# Nanobody mutations at a site on a RusA family endodeoxyribonuclease

The site on this target, a RusA family crossover junction endodeoxyribonuclease from Paenibacillaceae, posed a problem of mixed chemistry. Its strands, loops and helical surface placed nonpolar side chains among acidic and basic ones, so a binder had to cover hydrophobic surface without burying unpaired charges.

Target sequence: MTEIYRFTIPSRPRPKGRPRFGRNGRAYTPADTLKYEKLIRETAEASGVTPLESNDIHFAVNVYFRNKTHGDVDNYVKIAQDALNKVAYNDDKQIKHIEGHLYYDADERMEIVISA

Starting nanobody (VHH) sequence: EVQLLESGGGEVQPGGSLRLSCAASGFRQNRSMLSWYRQAPGKQREWVSVILNALGHDYAESVKGRFTISRDNAKNTLYLQMSSLRAEDTAVYYCAKWQSHGPKQAPLTKPYWGQGTLVTVKP

The two are predicted to dock like this:
């Protein structure tokens, strides 16, 4: 298993927000979630990430918080995974291993590591 | 050599405004994510804002709507426009650049920090 991409979003991580319903009854993603997904996507693109062809992708997310007021680690994995669809891989089925790690550090950030 | 130098700090009354600058050298700023962090006396450092480009930025909830991050790539300078300042904004403000990020840098690469600039909001 070889690490292919590693990049950091140097900001307090945001988790995947629950879908909400608009006035037209359609489900939508909250604005803060969409904004952070875009930031992850653009950071990956600026780091040279392109879709991998491997069908055995390992996807890891490390999140760092100054205190215990954070959300659940799986929701940080979810926002990162959704943000990188069509950026790091074309089909979620290519991902065979998922890791989420939560650490405590004053320097809050999200780090994404993609291996194949 | 990567160097980051903050300036623009000072004393200000509550409700006042300041513009912080971070002069950068030794890298191309337009390809790097840059952040502001701050550290109040006796507290841990806390994240304030991040920018990649004009559409790619975010803010801590405590400063949202009051602070604006921006960059001038021609001058290789990062800015933080602070308005509606409050006593709790008193801190040393640091700009930071996190390294991106070949496979050999595990577990974490330490960022480059500036030396900081002090902002004091008077009671």
């Amino acid at each position: 298993m070889t690490e292919i991409y590693r990049f950091t979003i140097p900001s307090r991580p945001r988790p995947k927000g629950r879908p909400r319903f608009g006035r037209n009854g359609r489900a939508y993603t909250p604005a803060d979630t969409l904004k952070y997904e875009k930031l992850i996507r653009e950071t990956a693109e600026a780091s040279g990430v392109t879709p991998l062809e491997s069908n055995d992708i390992h996807f890891a997310v490390n999140v760092y918080f100054r205190n215990k007021t954070h959300g659940d680690v799986d929701n940080y994995v979810k926002i990162a995974q959704d943000a990188l669809n069509k950026v790091a891989y074309n089909d979620d089925k290519q991902i065979k291993h998922i890791e989420g790690h939560l650490y405590y550090d004053a320097d809050e950030r999200m780090e994404i590591v993609i291996s194949a | 050599e990567v160097q980051l130098l903050e300036s623009g700090g000072g004393e200000v009354q509550p409700g006042g405004s300041l513009r912080l600058s971070c002069a950068a050298s030794g890298f191309r700023q337009n390809r790097s994510m840059l952040s502001w962090y701050r550290q109040a006396p006796g507290k841990q450092r806390e994240w304030v804002s991040v920018i990649l480009n004009a559409l790619g930025h975010d803010y801590a909830e405590s400063v949202k709507g009051r602070f604006t991050i921006s960059r001038d790539n021609a001058k290789n300078t990062l800015y933080l426009q602070m308005s509606s300042l409050r006593a709790e904004d008193t801190a040393v403000y640091y700009c930071a650049k996190w390294q991106s990020h070949g496979p050999k840098q595990a577990p974490l690469t330490k960022p480059y920090w500036g030396q900081g600039t002090l902002v004091t909001v008077k009671p």

All structures were modelled, and every effect on binding was a prediction rather than a measurement. Residues were numbered sequentially along each chain, not by an antibody scheme. Each candidate was made by mutating the incumbent, the best nanobody so far, and was compared with it.

Candidate 1. Ser35Phe in CDR1 was combined with Pro103Asp in CDR3. Ser35 had rested against target Pro10 and hydrogen-bonded to its backbone, while Pro103 had grazed target Glu3. Predicted affinity was much lower, and the starting design remained the incumbent. No reliable binding pose emerged. Phenylalanine could not supply that hydrogen bond and may have crowded the loop, although the aspartate may also have contributed.

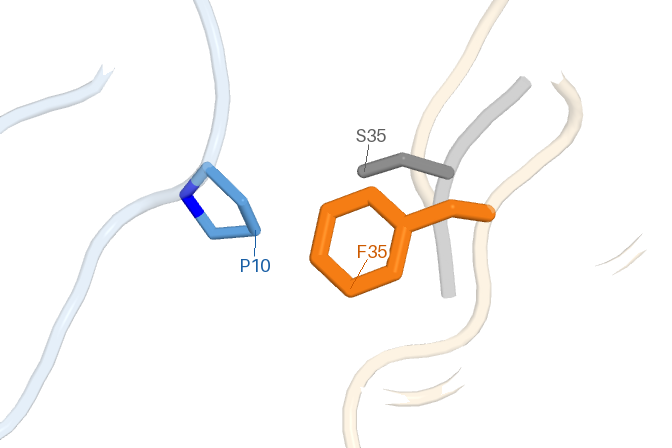
Ser35Phe beside target Pro10, with the old side chain in gray, the new one in orange and the target in blue. These views use one predicted model apiece and draw its polar contacts as dashes; the text follows the consensus of the predictions, so the two can differ.

Candidate 2. Met33Val in CDR1 accompanied Leu55Gly in CDR2. Met33 had lain against target Ile9, Pro10, Leu39 and Thr43, whereas Leu55 had only brushed target Lys38. The pair lowered predicted affinity. The complex was too uncertain to interpret, leaving both reduced packing and added loop flexibility as possible causes.

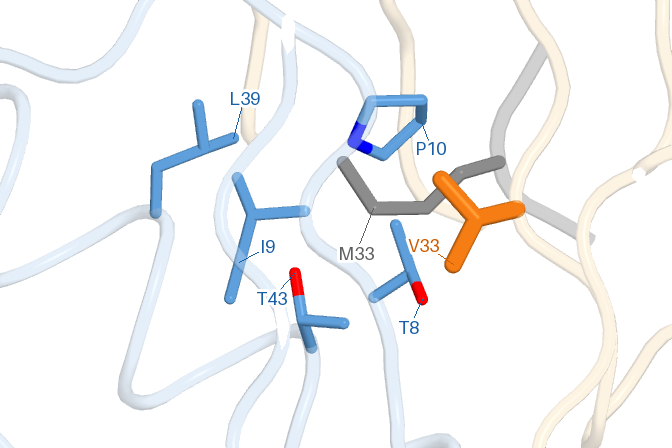
Met33Val with target Thr8, Ile9, Pro10, Leu39 and Thr43.

Candidate 3. Leu52Phe and Pro103Ala were introduced together. Leu52, in CDR2, had contacted Glu42 and Ala46 on the target helix, and Pro103 had just reached target Glu3. Predicted affinity was lower. The nanobody could not be placed reliably; the ring may have been too bulky, or losing proline may have loosened CDR3.

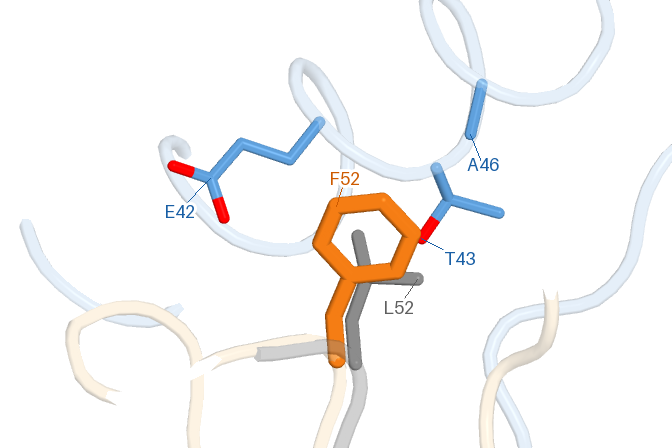
Leu52Phe with target Glu42, Thr43 and Ala46.

Candidate 4. Asn53His and Pro103His replaced residues that had lightly touched target Glu42 and Glu3, respectively. This candidate had lower predicted affinity. Its binding geometry was unresolved, and the faint original contacts did not explain the loss.

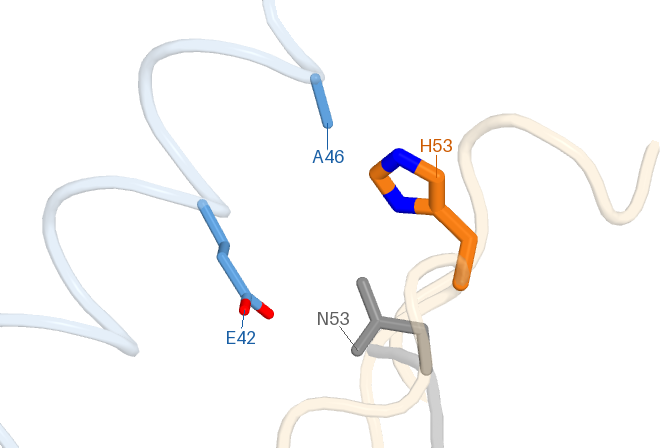
Asn53His with target Glu42 and Ala46.

Candidate 5. Thr109Gln altered a CDR3 residue that had no consistent contact with the target. Predicted affinity was essentially unchanged, so the mutation was not adopted. Glutamine likewise found no lasting partner. Contacts appeared elsewhere, including hydrogen bonds from binder Ser100 and His101 to target Ser47 and Arg6, respectively, without evident benefit.

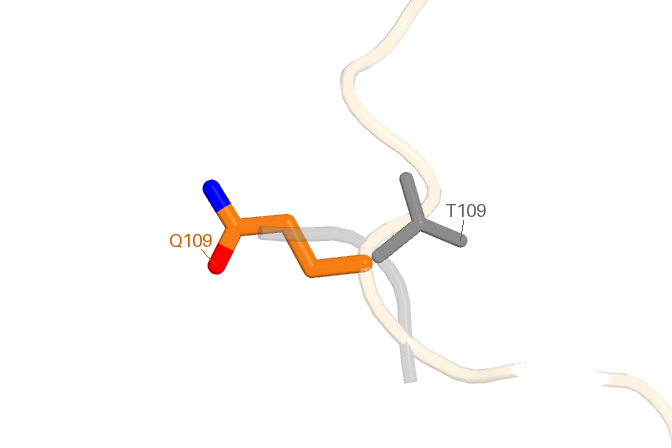
Thr109Gln, with no target residue near enough to be drawn.

Candidate 6. Asp58Glu lengthened a CDR2 side chain that had formed a salt bridge with target Arg14. The result was lower predicted affinity, with no dependable model of the complex. Because the charge was preserved, the loss suggested that the position of the carboxylate mattered.

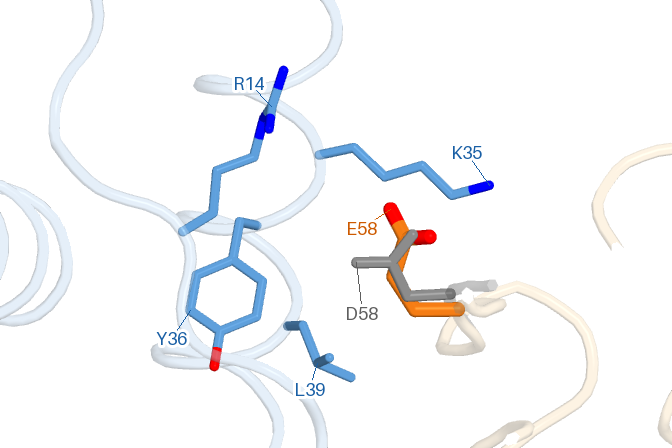
Asp58Glu with target Arg14, Lys35, Tyr36 and Leu39.

Candidate 7. Leu52Val shortened the side chain lying against target Glu42 and Ala46. Predicted affinity came out lower. New contacts could not be assigned, but valine, which branches closer to the backbone, may have failed to reach the helix as leucine had.

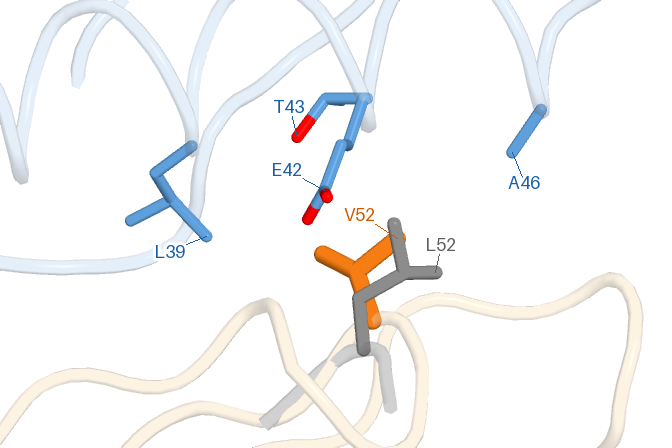
Leu52Val with target Leu39, Glu42, Thr43 and Ala46.

Candidate 8. Trp98Ile and Leu108Thr both changed CDR3. Trp98 had spanned target Pro10, Asp107 and Arg109, while Leu108 had made marginal contact with target Glu111. Together they gave lower predicted affinity and an uncertain pose. Removal of the broad indole surface was a plausible cause, though its effect was not isolated.

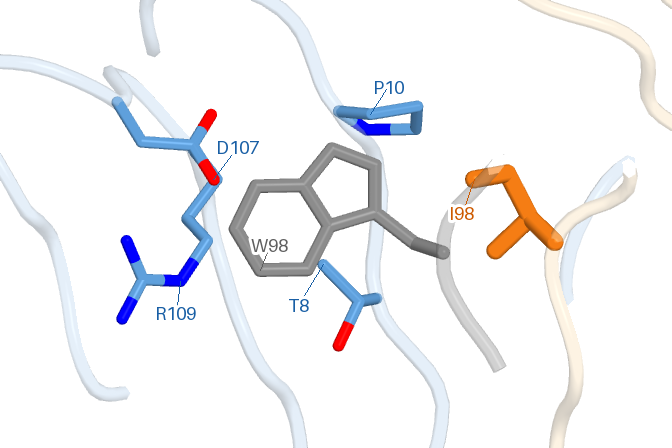
Trp98Ile with target Thr8, Pro10, Asp107 and Arg109.

Candidate 9. Met33Glu put an acid where methionine had nestled among target Ile9, Pro10, Leu39 and Thr43. Predicted affinity was far lower. No convincing complex was obtained, probably because this largely nonpolar patch could not compensate a carboxylate for losing its surrounding water.

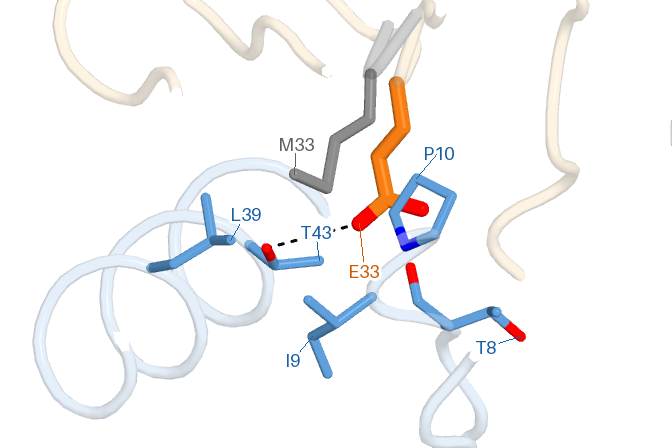
Met33Glu with target Thr8, Ile9, Pro10, Leu39 and Thr43.

Candidate 10. Val50Phe enlarged a CDR2 residue that had sat against target Pro10 and Ser11. The mutation lowered predicted affinity and left the binding mode in doubt. The space beside this target loop may have been too tight for an aromatic ring.

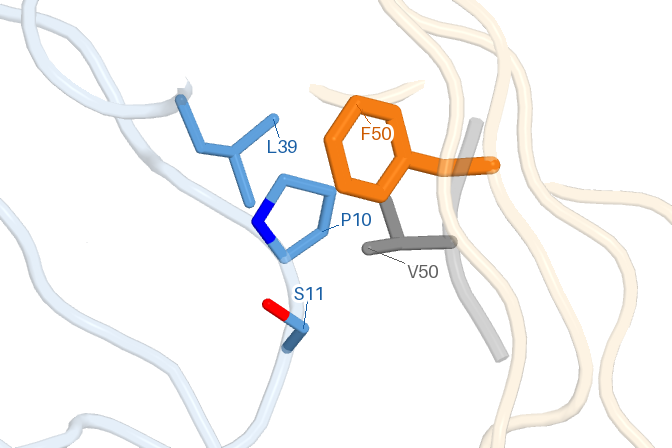
Val50Phe with target Pro10, Ser11 and Leu39.

Candidate 11. Asp58Gln substituted a neutral amide for the salt-bridge partner of target Arg14. Predicted affinity was much lower, and no trustworthy pose was found. Similarly sized glutamate had cost less, which suggested that negative charge mattered here in addition to length.

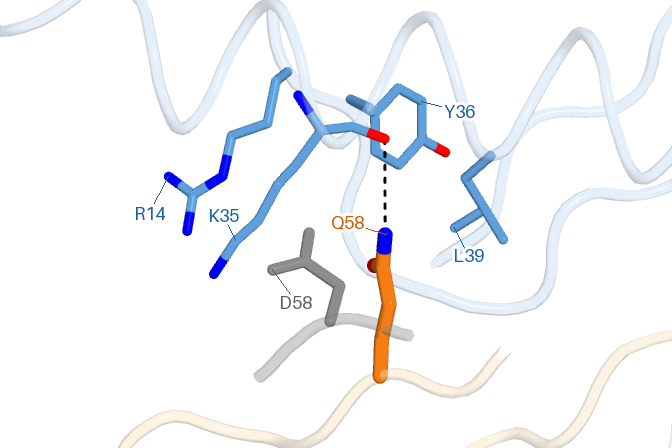
Asp58Gln with target Arg14, Lys35, Tyr36 and Leu39.

Candidate 12. Gly56Thr added a side chain in CDR2 where glycine had only skimmed target Leu39 and Glu42. Predicted affinity was higher, and this candidate became the incumbent. Threonine hydrogen-bonded to target Lys38 and Glu42 and fitted against Leu39 and Glu42. Nearby, the backbone of binder Leu55 gained a hydrogen bond to target Lys38, and binder Asp58 met target Lys35. With both a hydroxyl and a methyl group, threonine probably suited this partly charged, partly nonpolar helix face.

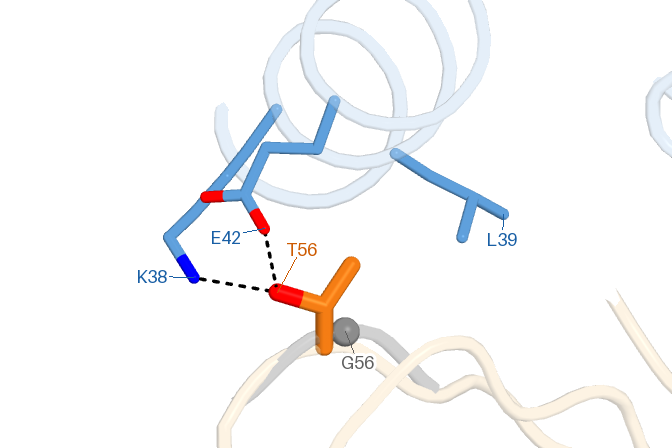
Gly56Thr with target Lys38, Leu39 and Glu42.

Candidate 13. Leu52Glu, made with Thr56 in place, replaced the leucine contacting target Glu42 and Ala46. Predicted affinity was far lower. Although the new arrangement could not be established, repulsion from target Glu42 and loss of nonpolar contact were likely explanations.

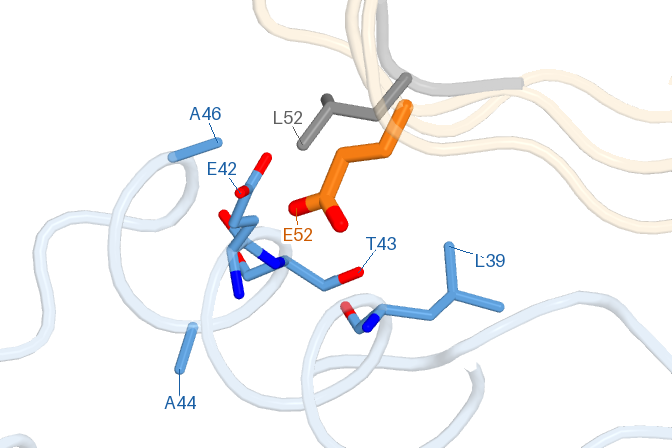
Leu52Glu laid onto the earlier design's pose, with target Leu39, Glu42, Thr43 and Ala46.

Candidate 14. Ser100Phe was paired with Thr109Glu in CDR3. Ser100 had contacted target Phe7, and Thr109 now lay just within reach of target Arg6 and Glu111. Predicted affinity stayed about level, and the incumbent was retained. Phenylalanine settled against target Thr43 and Ser47, while glutamate made no persistent contact. Binder Asp58 lost its packing and salt bridge with target Lys35, and binder Trp98 lost contact with target Asp107, so gains and losses may have cancelled.

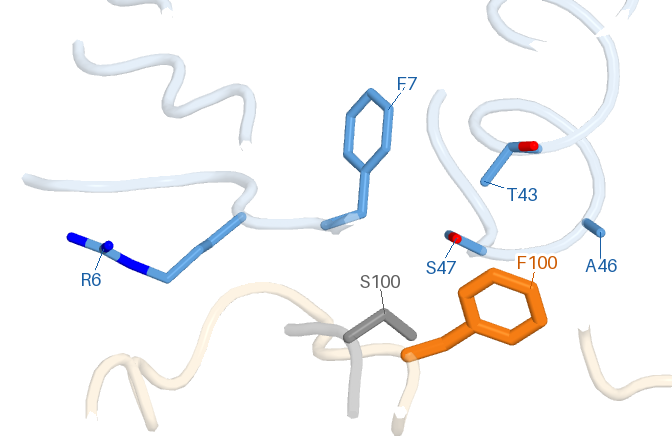
Ser100Phe with target Arg6, Phe7, Thr43, Ala46 and Ser47.

Candidate 15. Met33Val was combined with Thr109Gln. Met33 had contacted target Ile9, Pro10, Leu39 and Thr43, and Thr109 had grazed target Arg6 and Glu111. Predicted affinity was much higher, and both mutations were carried forward. Valine kept contact with target Pro10 and Thr43, glutamine had no stable partner, and binder Leu52 lost contact with target Ala46. These contacts did not explain the gain. Thr109Gln alone had been neutral, hinting at a role for valine, but that comparison predated Thr56. The loss with Met33Val in candidate 2 might have reflected Leu55Gly or the absence of Thr56.

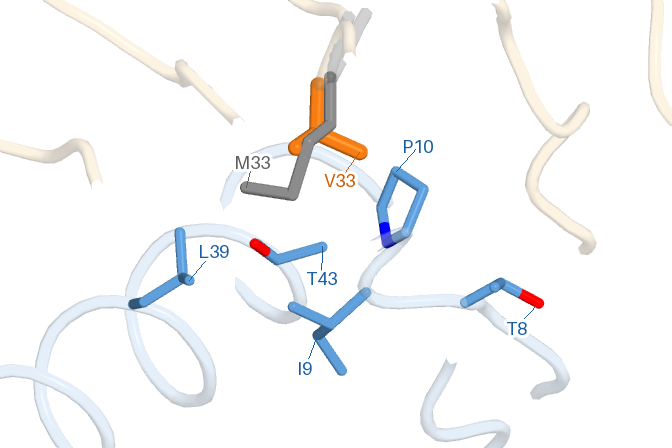
Met33Val with target Thr8, Ile9, Pro10, Leu39 and Thr43.

Candidate 16. Asp58Ile placed a branched hydrocarbon where aspartate had formed salt bridges with target Arg14 and Lys35. Predicted affinity was much lower, and the complex could not be modelled with confidence. As with glutamine, the likely cost was leaving those basic residues without their acidic partner.

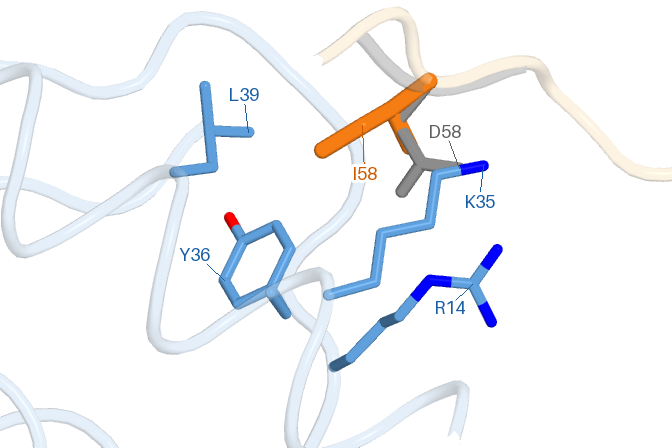
Asp58Ile laid onto the earlier design's pose, with target Arg14, Lys35, Tyr36 and Leu39.

Candidate 17. Ser100Phe alone replaced a serine that had touched target Phe7 and Ser47. Higher predicted affinity made this the new incumbent. The ring lay against target Tyr5, Phe7, Ser47 and Val49, and binder Leu52 gained contact with target Thr43. Covering this aromatic and aliphatic patch probably supplied the benefit. The ring had different partners in candidate 14, suggesting that its value depended on the surrounding binder sequence.

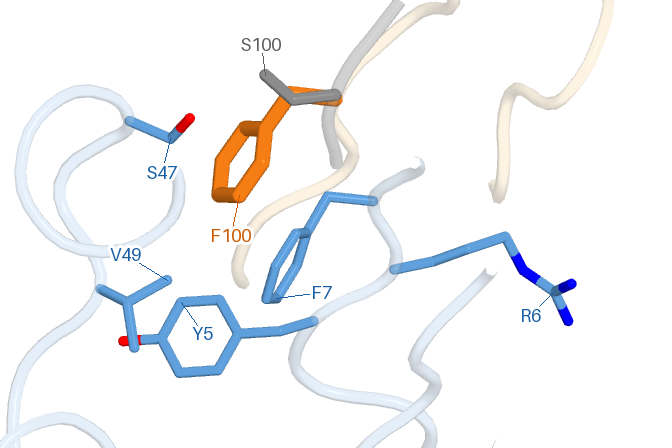
Ser100Phe with target Tyr5, Arg6, Phe7, Ser47 and Val49.

Candidate 18. His57Thr in CDR2 accompanied Trp98Ile. His57 had brushed target Lys35, while Trp98 had covered target Thr8, Pro10 and Arg109. Predicted affinity was far lower, with no well-defined pose. Both candidates containing Trp98Ile had lost ground, consistent with a need for the large ring, although neither tested it alone.

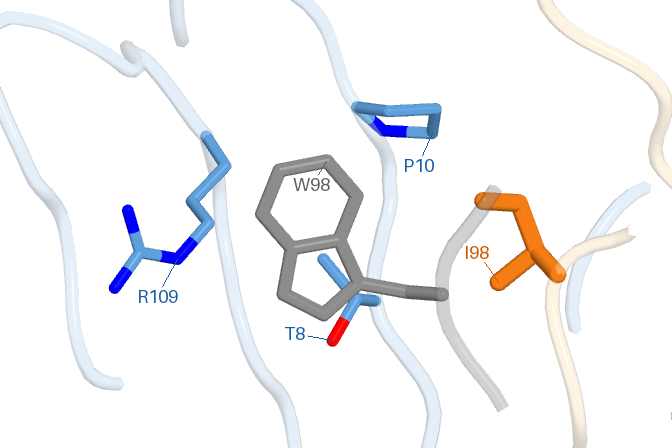
Trp98Ile with target Thr8, Pro10 and Arg109.

The best design overall was candidate 17, which carried Met33Val, Gly56Thr, Ser100Phe and Thr109Gln. Its predicted affinity was much higher than that of the starting nanobody, and its interface was modelled with confidence.

Final sequence: EVQLLESGGGEVQPGGSLRLSCAASGFRQNRSVLSWYRQAPGKQREWVSVILNALTHDYAESVKGRFTISRDNAKNTLYLQMSSLRAEDTAVYYCAKWQFHGPKQAPLQKPYWGQGTLVTVKP

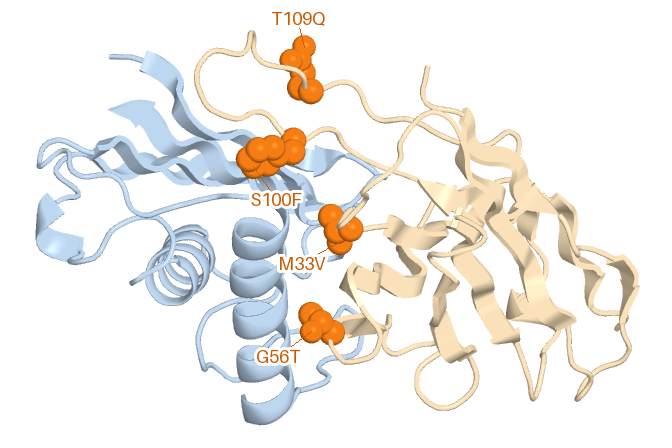
The final complex, with the target in pale blue, the binder in pale orange and side chains differing from the start as orange spheres.

Taken together, the predictions favored a close fit around target Pro10, with compact binder residues at Val33, Ser35 and Val50 and probably a broad aromatic at Trp98. The nanobody framework added contacts that were never varied: Tyr37 and Trp47 hydrogen-bonded to the target backbone, and Arg45 paired with target Asp107. Along the target helix, the preferred binder residues were a medium-sized hydrophobe at Leu52, a small hydrogen-bonding residue at Thr56, and a short acid at Asp58 facing target Arg14 and Lys35. An aromatic at binder position 100 was favored when it reached target Tyr5, Phe7 and Val49. In the binder, the predictions argued against acids at 33 or 52, a bulky ring at 50 and possibly 35, shortening Leu52, and lengthening or neutralizing Asp58.